# Tuning a minibinder against a VanW family protein

The starting design is an 80-residue minibinder set against a bacterial VanW family protein. Its first strand pairs with the target strand spanning Leu127 to Thr133, a loop passes target Arg4 and Tyr90, and its second strand and later helices gather around target Leu52 and Met54.

Target sequence: MAGRTKNIELSAEAINNIILGEGDHFSFNTTVGPSDEAHGYHPAEEAINGKLVMGIGGGICQTSSTLYNAVDKVGVSYVEKHHHSVTVGYVPKGRDATVSYGGKDFRFENTTDIPLLVKANFGNGVLTIEIRTAKKYEGMLKKAV

Starting binder: QEYELLIEMFKNGEGNIGTLVKVKIKAKHPIGPGFTLIVPRSLIKKMSKEERKEFEKELKEIQKEYKKEYGIDLKIEYVN

All structures here are modeled, and every binding effect is predicted rather than measured. Each variant is compared with the template, the best design so far. Residues belong to the binder unless labeled as the target's.

## 1. Phe10Leu and Leu74Ile

Phe10, in the first helix, rests on target Ile19, while loop residue Leu74 grazes target Leu52. If the binder takes on both mutations, its engagement will likely be preserved, and the template stays. Leu10 has no steady contact, but Leu5 reaches target Leu116 and Leu117, perhaps compensating. Ile74 remains marginal.

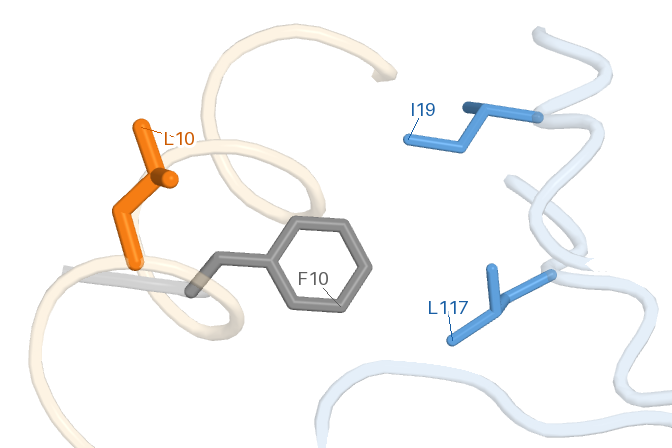
Phe10Leu near target Ile19 and Leu117, with the old side chain gray, the new one orange and target residues blue. Each close-up shows one of several predicted models, with close polar atoms joined by dashes; only those that persist from model to model count as bonds in the text.

## 2. Ile25Gln and Pro33Glu

Ile25, in the first strand, lies against target Thr66 and Tyr90; loop residue Pro33 touches target Gly50. Predicted binding goes up, and this variant becomes the template. Gln25 gives up target Tyr90 but keeps its strand pairing. Glu33 adds a backbone hydrogen bond to target Gly50, plausibly because it has the amide hydrogen that proline lacks. Either mutation could be responsible.

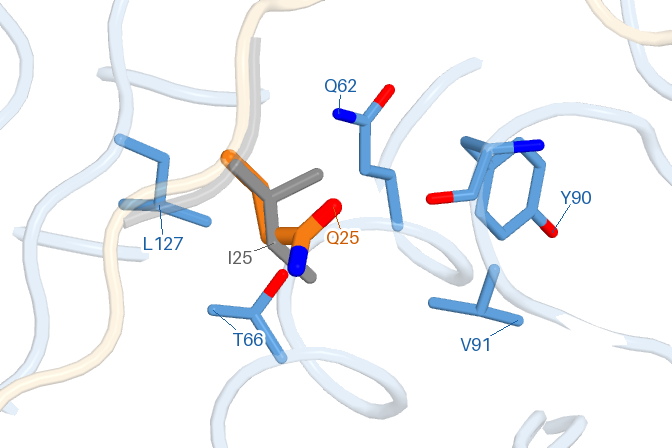
Ile25Gln among target Gln62, Thr66, Tyr90 and Leu127.

## 3. Val21Asp and Pro30Ile

Val21 points from the first strand toward target Ala70, Lys73, Val74 and Ile131. Loop residue Pro30 meets target Arg4, Glu45, Glu46 and Leu52. Incorporating these mutations is predicted to reduce affinity sharply. Asp21 loses packing with target Val74 and Ile131, and a carboxylate probably suits this largely nonpolar patch poorly. Ile30 finds new neighbors but leaves target Arg4, and Ile31 loses its backbone bond to target Val88.

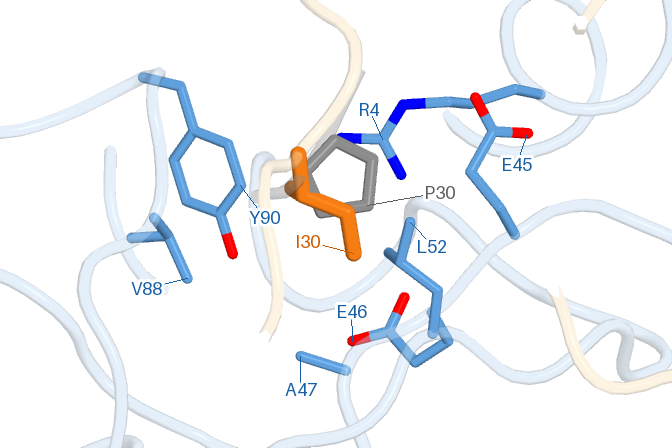
Pro30Ile with target Arg4, Glu45, Glu46, Leu52 and Tyr90.

## 4. Gly18His and Tyr66Phe

Gly18 pairs through its backbone with target Thr133; Tyr66, in the third helix, contacts target Glu45 and Leu52. With these mutations, engagement will likely be impaired. His18 gains a hydrogen bond to target Glu138, but Phe66, lacking the hydroxyl, loses target Glu45. The salt bridge from Lys22 to target Glu130 also disappears, so the losses may outweigh the gain.

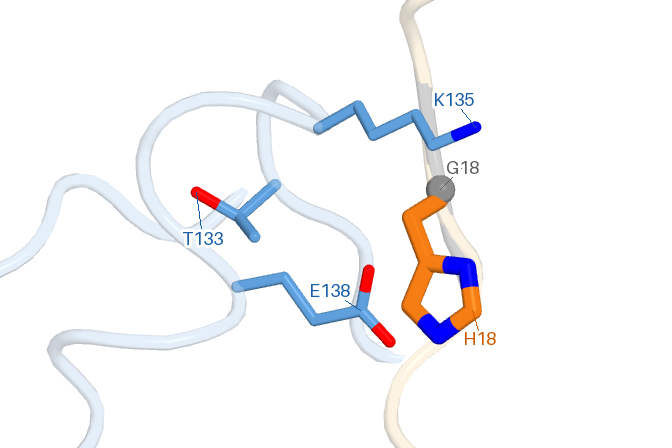
Gly18His beside target Thr133, Lys135 and Glu138.

## 5. Lys28Asp and Gly32Thr

In the loop, Lys28 leans on target Tyr90 and bonds through its backbone to target Arg4 and Gln62. Gly32 skims target Gly50 and Leu52. Modeled binding goes down with this pair. The short Asp28 retains only the bond to target Arg4. Thr32 makes more contacts, yet Glu33 parts from target Gly50, suggesting that the added bulk displaces the loop.

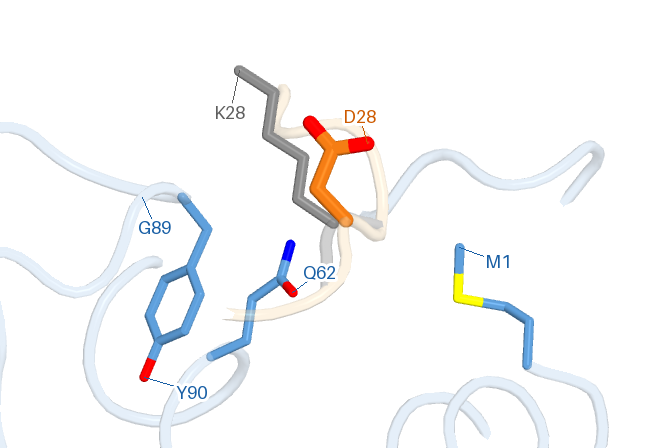
Lys28Asp near target Gln62, Gly89 and Tyr90.

## 6. Val23Ser and Tyr66Phe

Val23, in the first strand, sits against target Thr66, Ala70 and Lys73, and Tyr66 again starts beside target Glu45 and Leu52. The two mutations are expected to reduce affinity. Ser23 keeps its strand pairing but packs only against target Ala70, probably being too small to cover the helix face. Phe66 again loses target Glu45 and may share the blame.

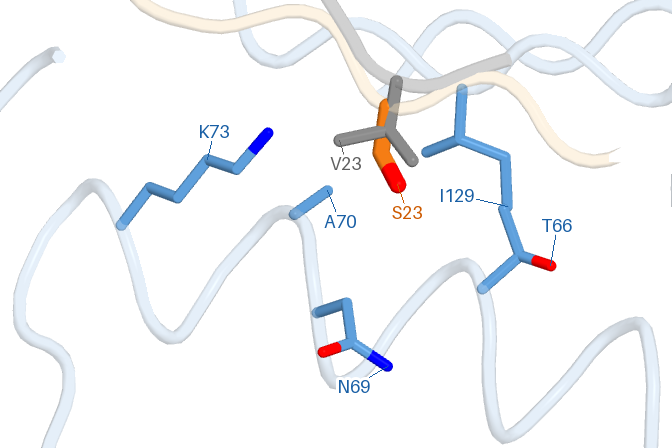
Val23Ser facing target Thr66, Ala70 and Lys73.

## 7. Gly18Lys and Val21Trp

Gly18 offers only its backbone bond, whereas Val21 occupies the patch around target Ala70 and Val74. If the binder takes on these larger residues, engagement will likely hold steady, so the template stays. Lys18 reaches target Lys135 and Glu138, while Trp21 packs only against target Lys73. Both keep their backbone bonds, which may explain the tolerance.

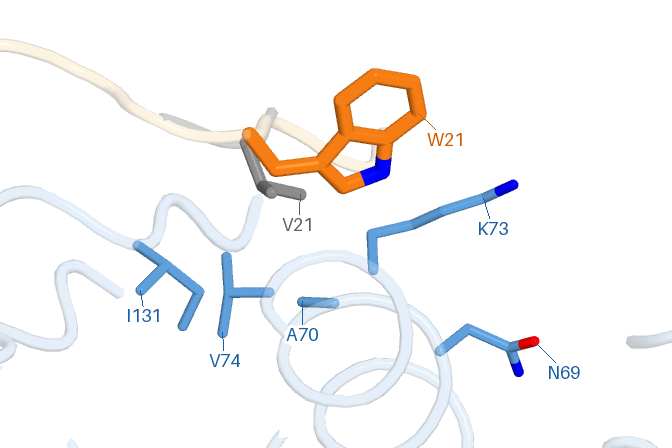
Val21Trp with target Ala70, Lys73, Val74 and Ile131.

## 8. Leu6Ile and Gly32Leu

Leu6, in the first helix, touches target Ile19, and Gly32 makes only glancing contact. Here predicted binding falls. Ile6 shifts to target Pro115. Leu32 reaches target Ala47, Lys51, Leu52 and Val86, but Glu33 again loses its backbone bond. The parallel with Thr32 suggests that this loop prefers glycine, although neither substitution is tested alone.

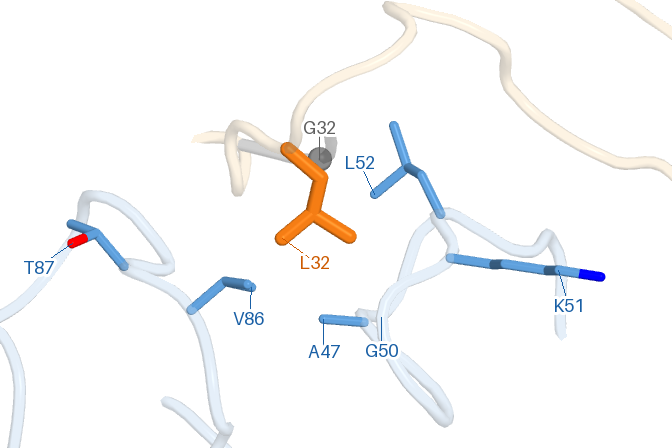
Gly32Leu among target Ala47, Lys51, Leu52 and Val86.

## 9. Val23Glu and Lys26Gln

Val23 covers target Thr66, Ala70 and Lys73; farther along the strand, the Lys26 backbone bonds to target Gln62. Incorporating both mutations is predicted to leave affinity about the same, and neither is kept. Glu23 packs along the helix and forms a salt bridge with target Lys73, so its length may supply what serine cannot. Gln26 preserves the backbone bond.

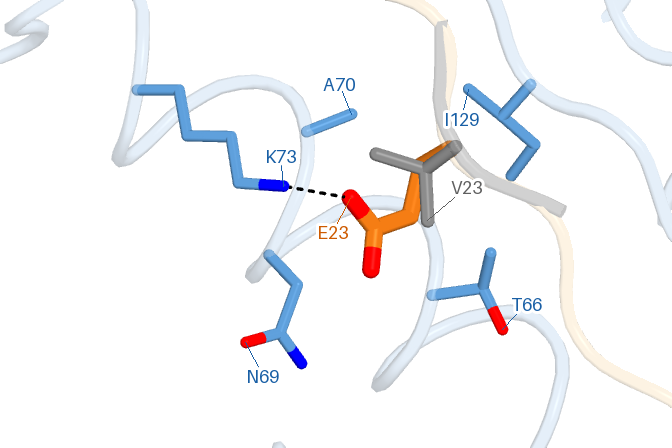
Val23Glu facing target Thr66, Asn69, Ala70 and Lys73.

## 10. Ile31Tyr and Ile38Tyr

Loop residue Ile31 bonds to the backbone of target Val88 and touches target Gly89. Ile38, in the second strand, covers target Lys51 and Val53. With two tyrosines, engagement will likely be preserved, leaving the template unchanged. Tyr31 trades its bond for contact with target Thr87. Tyr38 loses target Val53 but retains target Lys51 and its strand pairing, which may suffice.

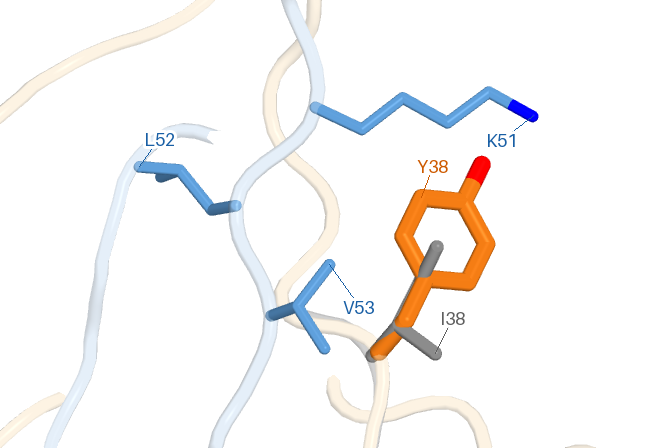
Ile38Tyr beside target Lys51, Leu52 and Val53.

## 11. Ile38Val and Leu74Phe

Ile38 spans target Lys51 and Val53, while Leu74 only brushes target Leu52. Computed binding goes down. Val38 keeps its strand pairing but no longer reaches target Lys51, which both isoleucine and tyrosine contact, so reach may matter here. Phe74 has no steady target contact and could instead disturb the binder's own packing.

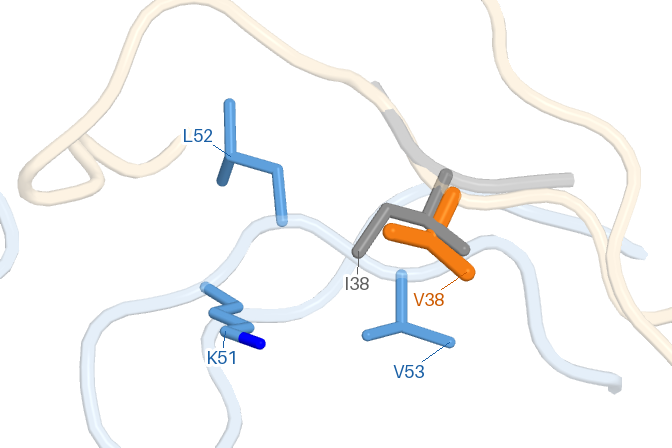
Ile38Val beside target Lys51, Leu52 and Val53.

## 12. Leu37Met and Leu74Ile

Leu37, in the second strand, lies on target Leu52, Val53 and Met54, with Leu74 at the fringe. These mutations are expected to leave affinity essentially unaltered and are not carried forward. Met37 exchanges target Val53 for Glu45, and Ile74 stays peripheral. Methionine seems to provide comparable nonpolar cover.

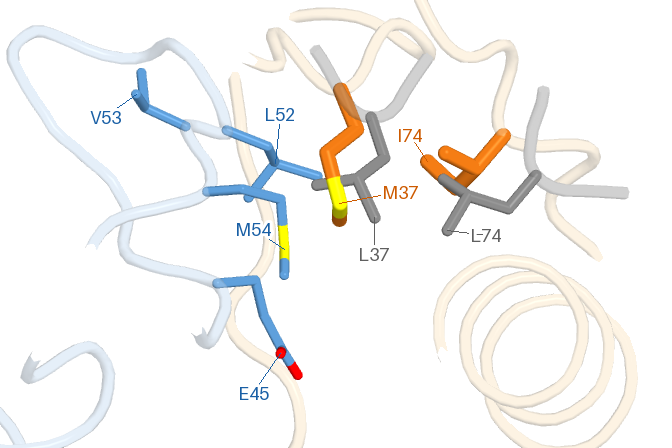
Leu37Met and Leu74Ile near target Glu45, Leu52, Val53 and Met54.

## 13. Lys28Gln and Glu58Gln

Lys28 contacts target Arg4, Gln62 and Tyr90; Glu58, in the third helix, bonds to the backbone of target Gly3. If the binder takes on both glutamines, engagement will likely be enhanced, and this variant becomes the template. Unlike aspartate, Gln28 keeps all of lysine's contacts, and it adds a hydrogen bond to the backbone of target Gly89. Gln58 switches to the backbone of target Pro43. Neutral amides can donate to backbone carbonyls, which may help at either site.

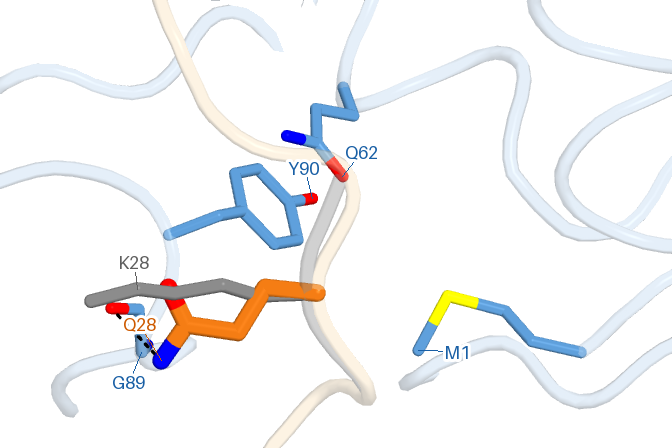
Lys28Gln near target Gln62, Gly89 and Tyr90.

## 14. Leu20Lys and Leu43Phe

Leu20, in the first strand, nestles among target Ile131, Thr133, Glu138 and Leu141. Leu43, in the second helix, contacts target Pro43, Met54 and Ile56. Predicted binding drops steeply. Lys20 hardly meets the target and loses its backbone bond to target Ile131, whereas Phe43 keeps its contacts and adds target Gly55. The likelier culprit is therefore the charge replacing a hydrophobic anchor.

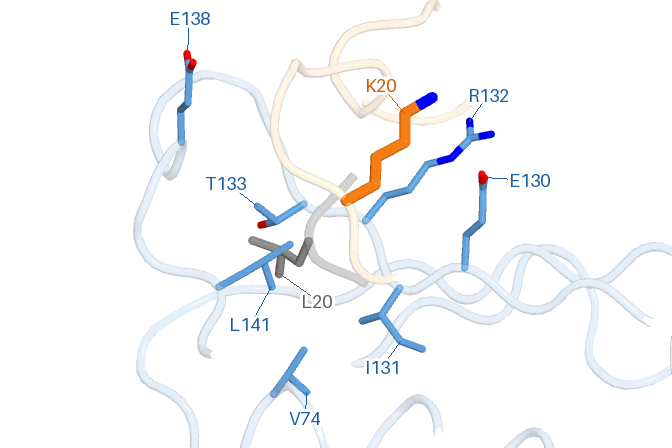
Leu20Lys with target Ile131, Thr133, Glu138 and Leu141.

## 15. Lys22Glu and Leu59Phe

Lys22, in the first strand, forms a salt bridge with target Glu130; Leu59, in the third helix, touches target Met54. Incorporating this pair is predicted to reduce affinity. Glu22 places one negative charge beside another, while Phe59 keeps its contact. Repulsion is the most plausible explanation.

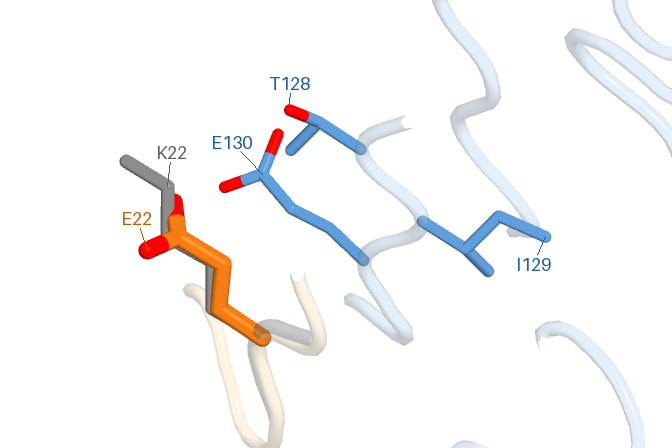
Lys22Glu beside target Thr128 and Glu130.

## 16. Glu2Arg and Gly18Glu

Glu2, in the first helix, sits near the like-charged target Asp24, and Gly18 pairs with target Thr133. With these mutations, engagement will likely be maintained, and the template stands. Arg2 forms a salt bridge with target Asp24, while Glu18 approaches the like-charged target Glu138. The effects may cancel, or both may be small.

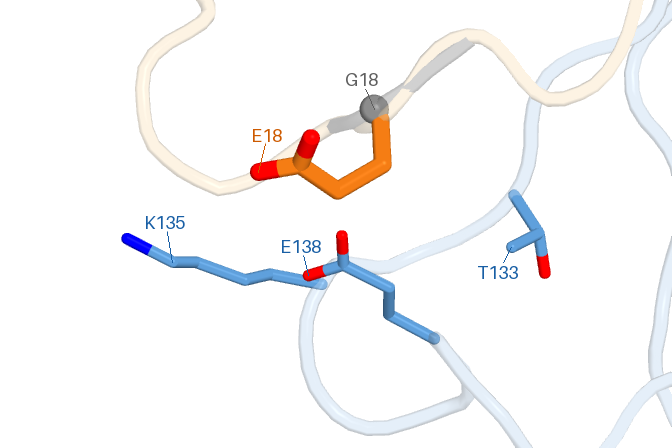
Gly18Glu beside target Thr133, Lys135 and Glu138.

## 17. Ala27Pro and Gln58Tyr

Loop residue Ala27 touches target Phe122 and bonds to the backbone of target Gly125; Gln58 bonds to target Pro43. Modeled binding stays put, so neither mutation is kept. Pro27 loses its backbone bond but gains target Met1, Thr5 and Ile8. Tyr58 keeps its bond and reaches target Met54, which Leu59 and Ile62 no longer touch. Gains and losses appear to balance.

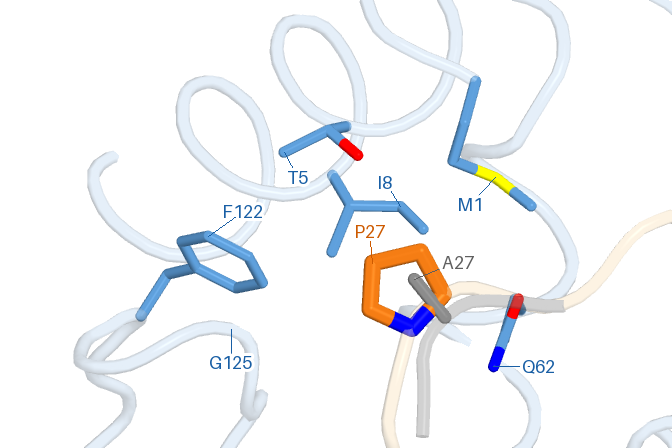
Ala27Pro among target Met1, Thr5, Ile8, Phe122 and Gly125.

## What the target wants from a binder

The best design is variant 13, carrying Ile25Gln, Lys28Gln, Pro33Glu and Glu58Gln. It is predicted to bind better than the start, with a confidently modeled interface.

Final binder: QEYELLIEMFKNGEGNIGTLVKVKQKAQHPIGEGFTLIVPRSLIKKMSKEERKEFEKQLKEIQKEYKKEYGIDLKIEYVN

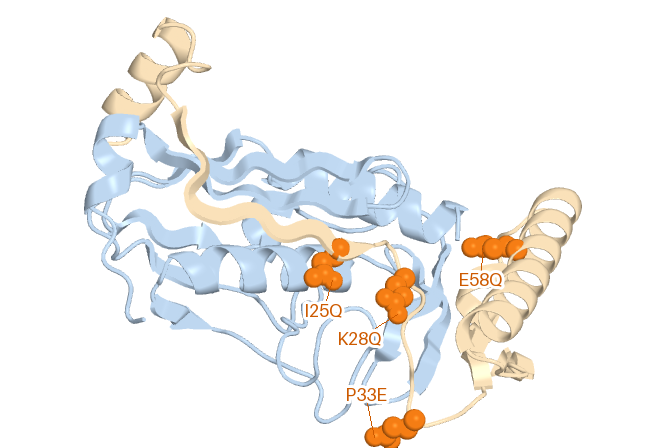
The final complex, with the target pale blue, the binder pale orange and the changed side chains as orange spheres.

Because mutations come in pairs, individual preferences remain inferences. The predictions favor intact backbone pairing along both strands, with hydrophobic residues at 20 and 21, a positive charge at 22 facing target Glu130, and enough side chain at 23 and 38 to reach target Lys73 and Lys51, respectively. Nonpolar residues at 37, 43, 55, 59 and 62 surround target Met54 in the best design.

In the loop, the predictions favor keeping Pro30 and Gly32, with glutamine at 28 and glutamate at 33 bonding to the target backbone. Glutamines at 25 and 58 accompany the predicted gains, and Tyr66 appears worth retaining. They disfavor charge at 20 or 21, an acid at 22 or 28, smaller residues at 23 or 38, and added bulk at 32.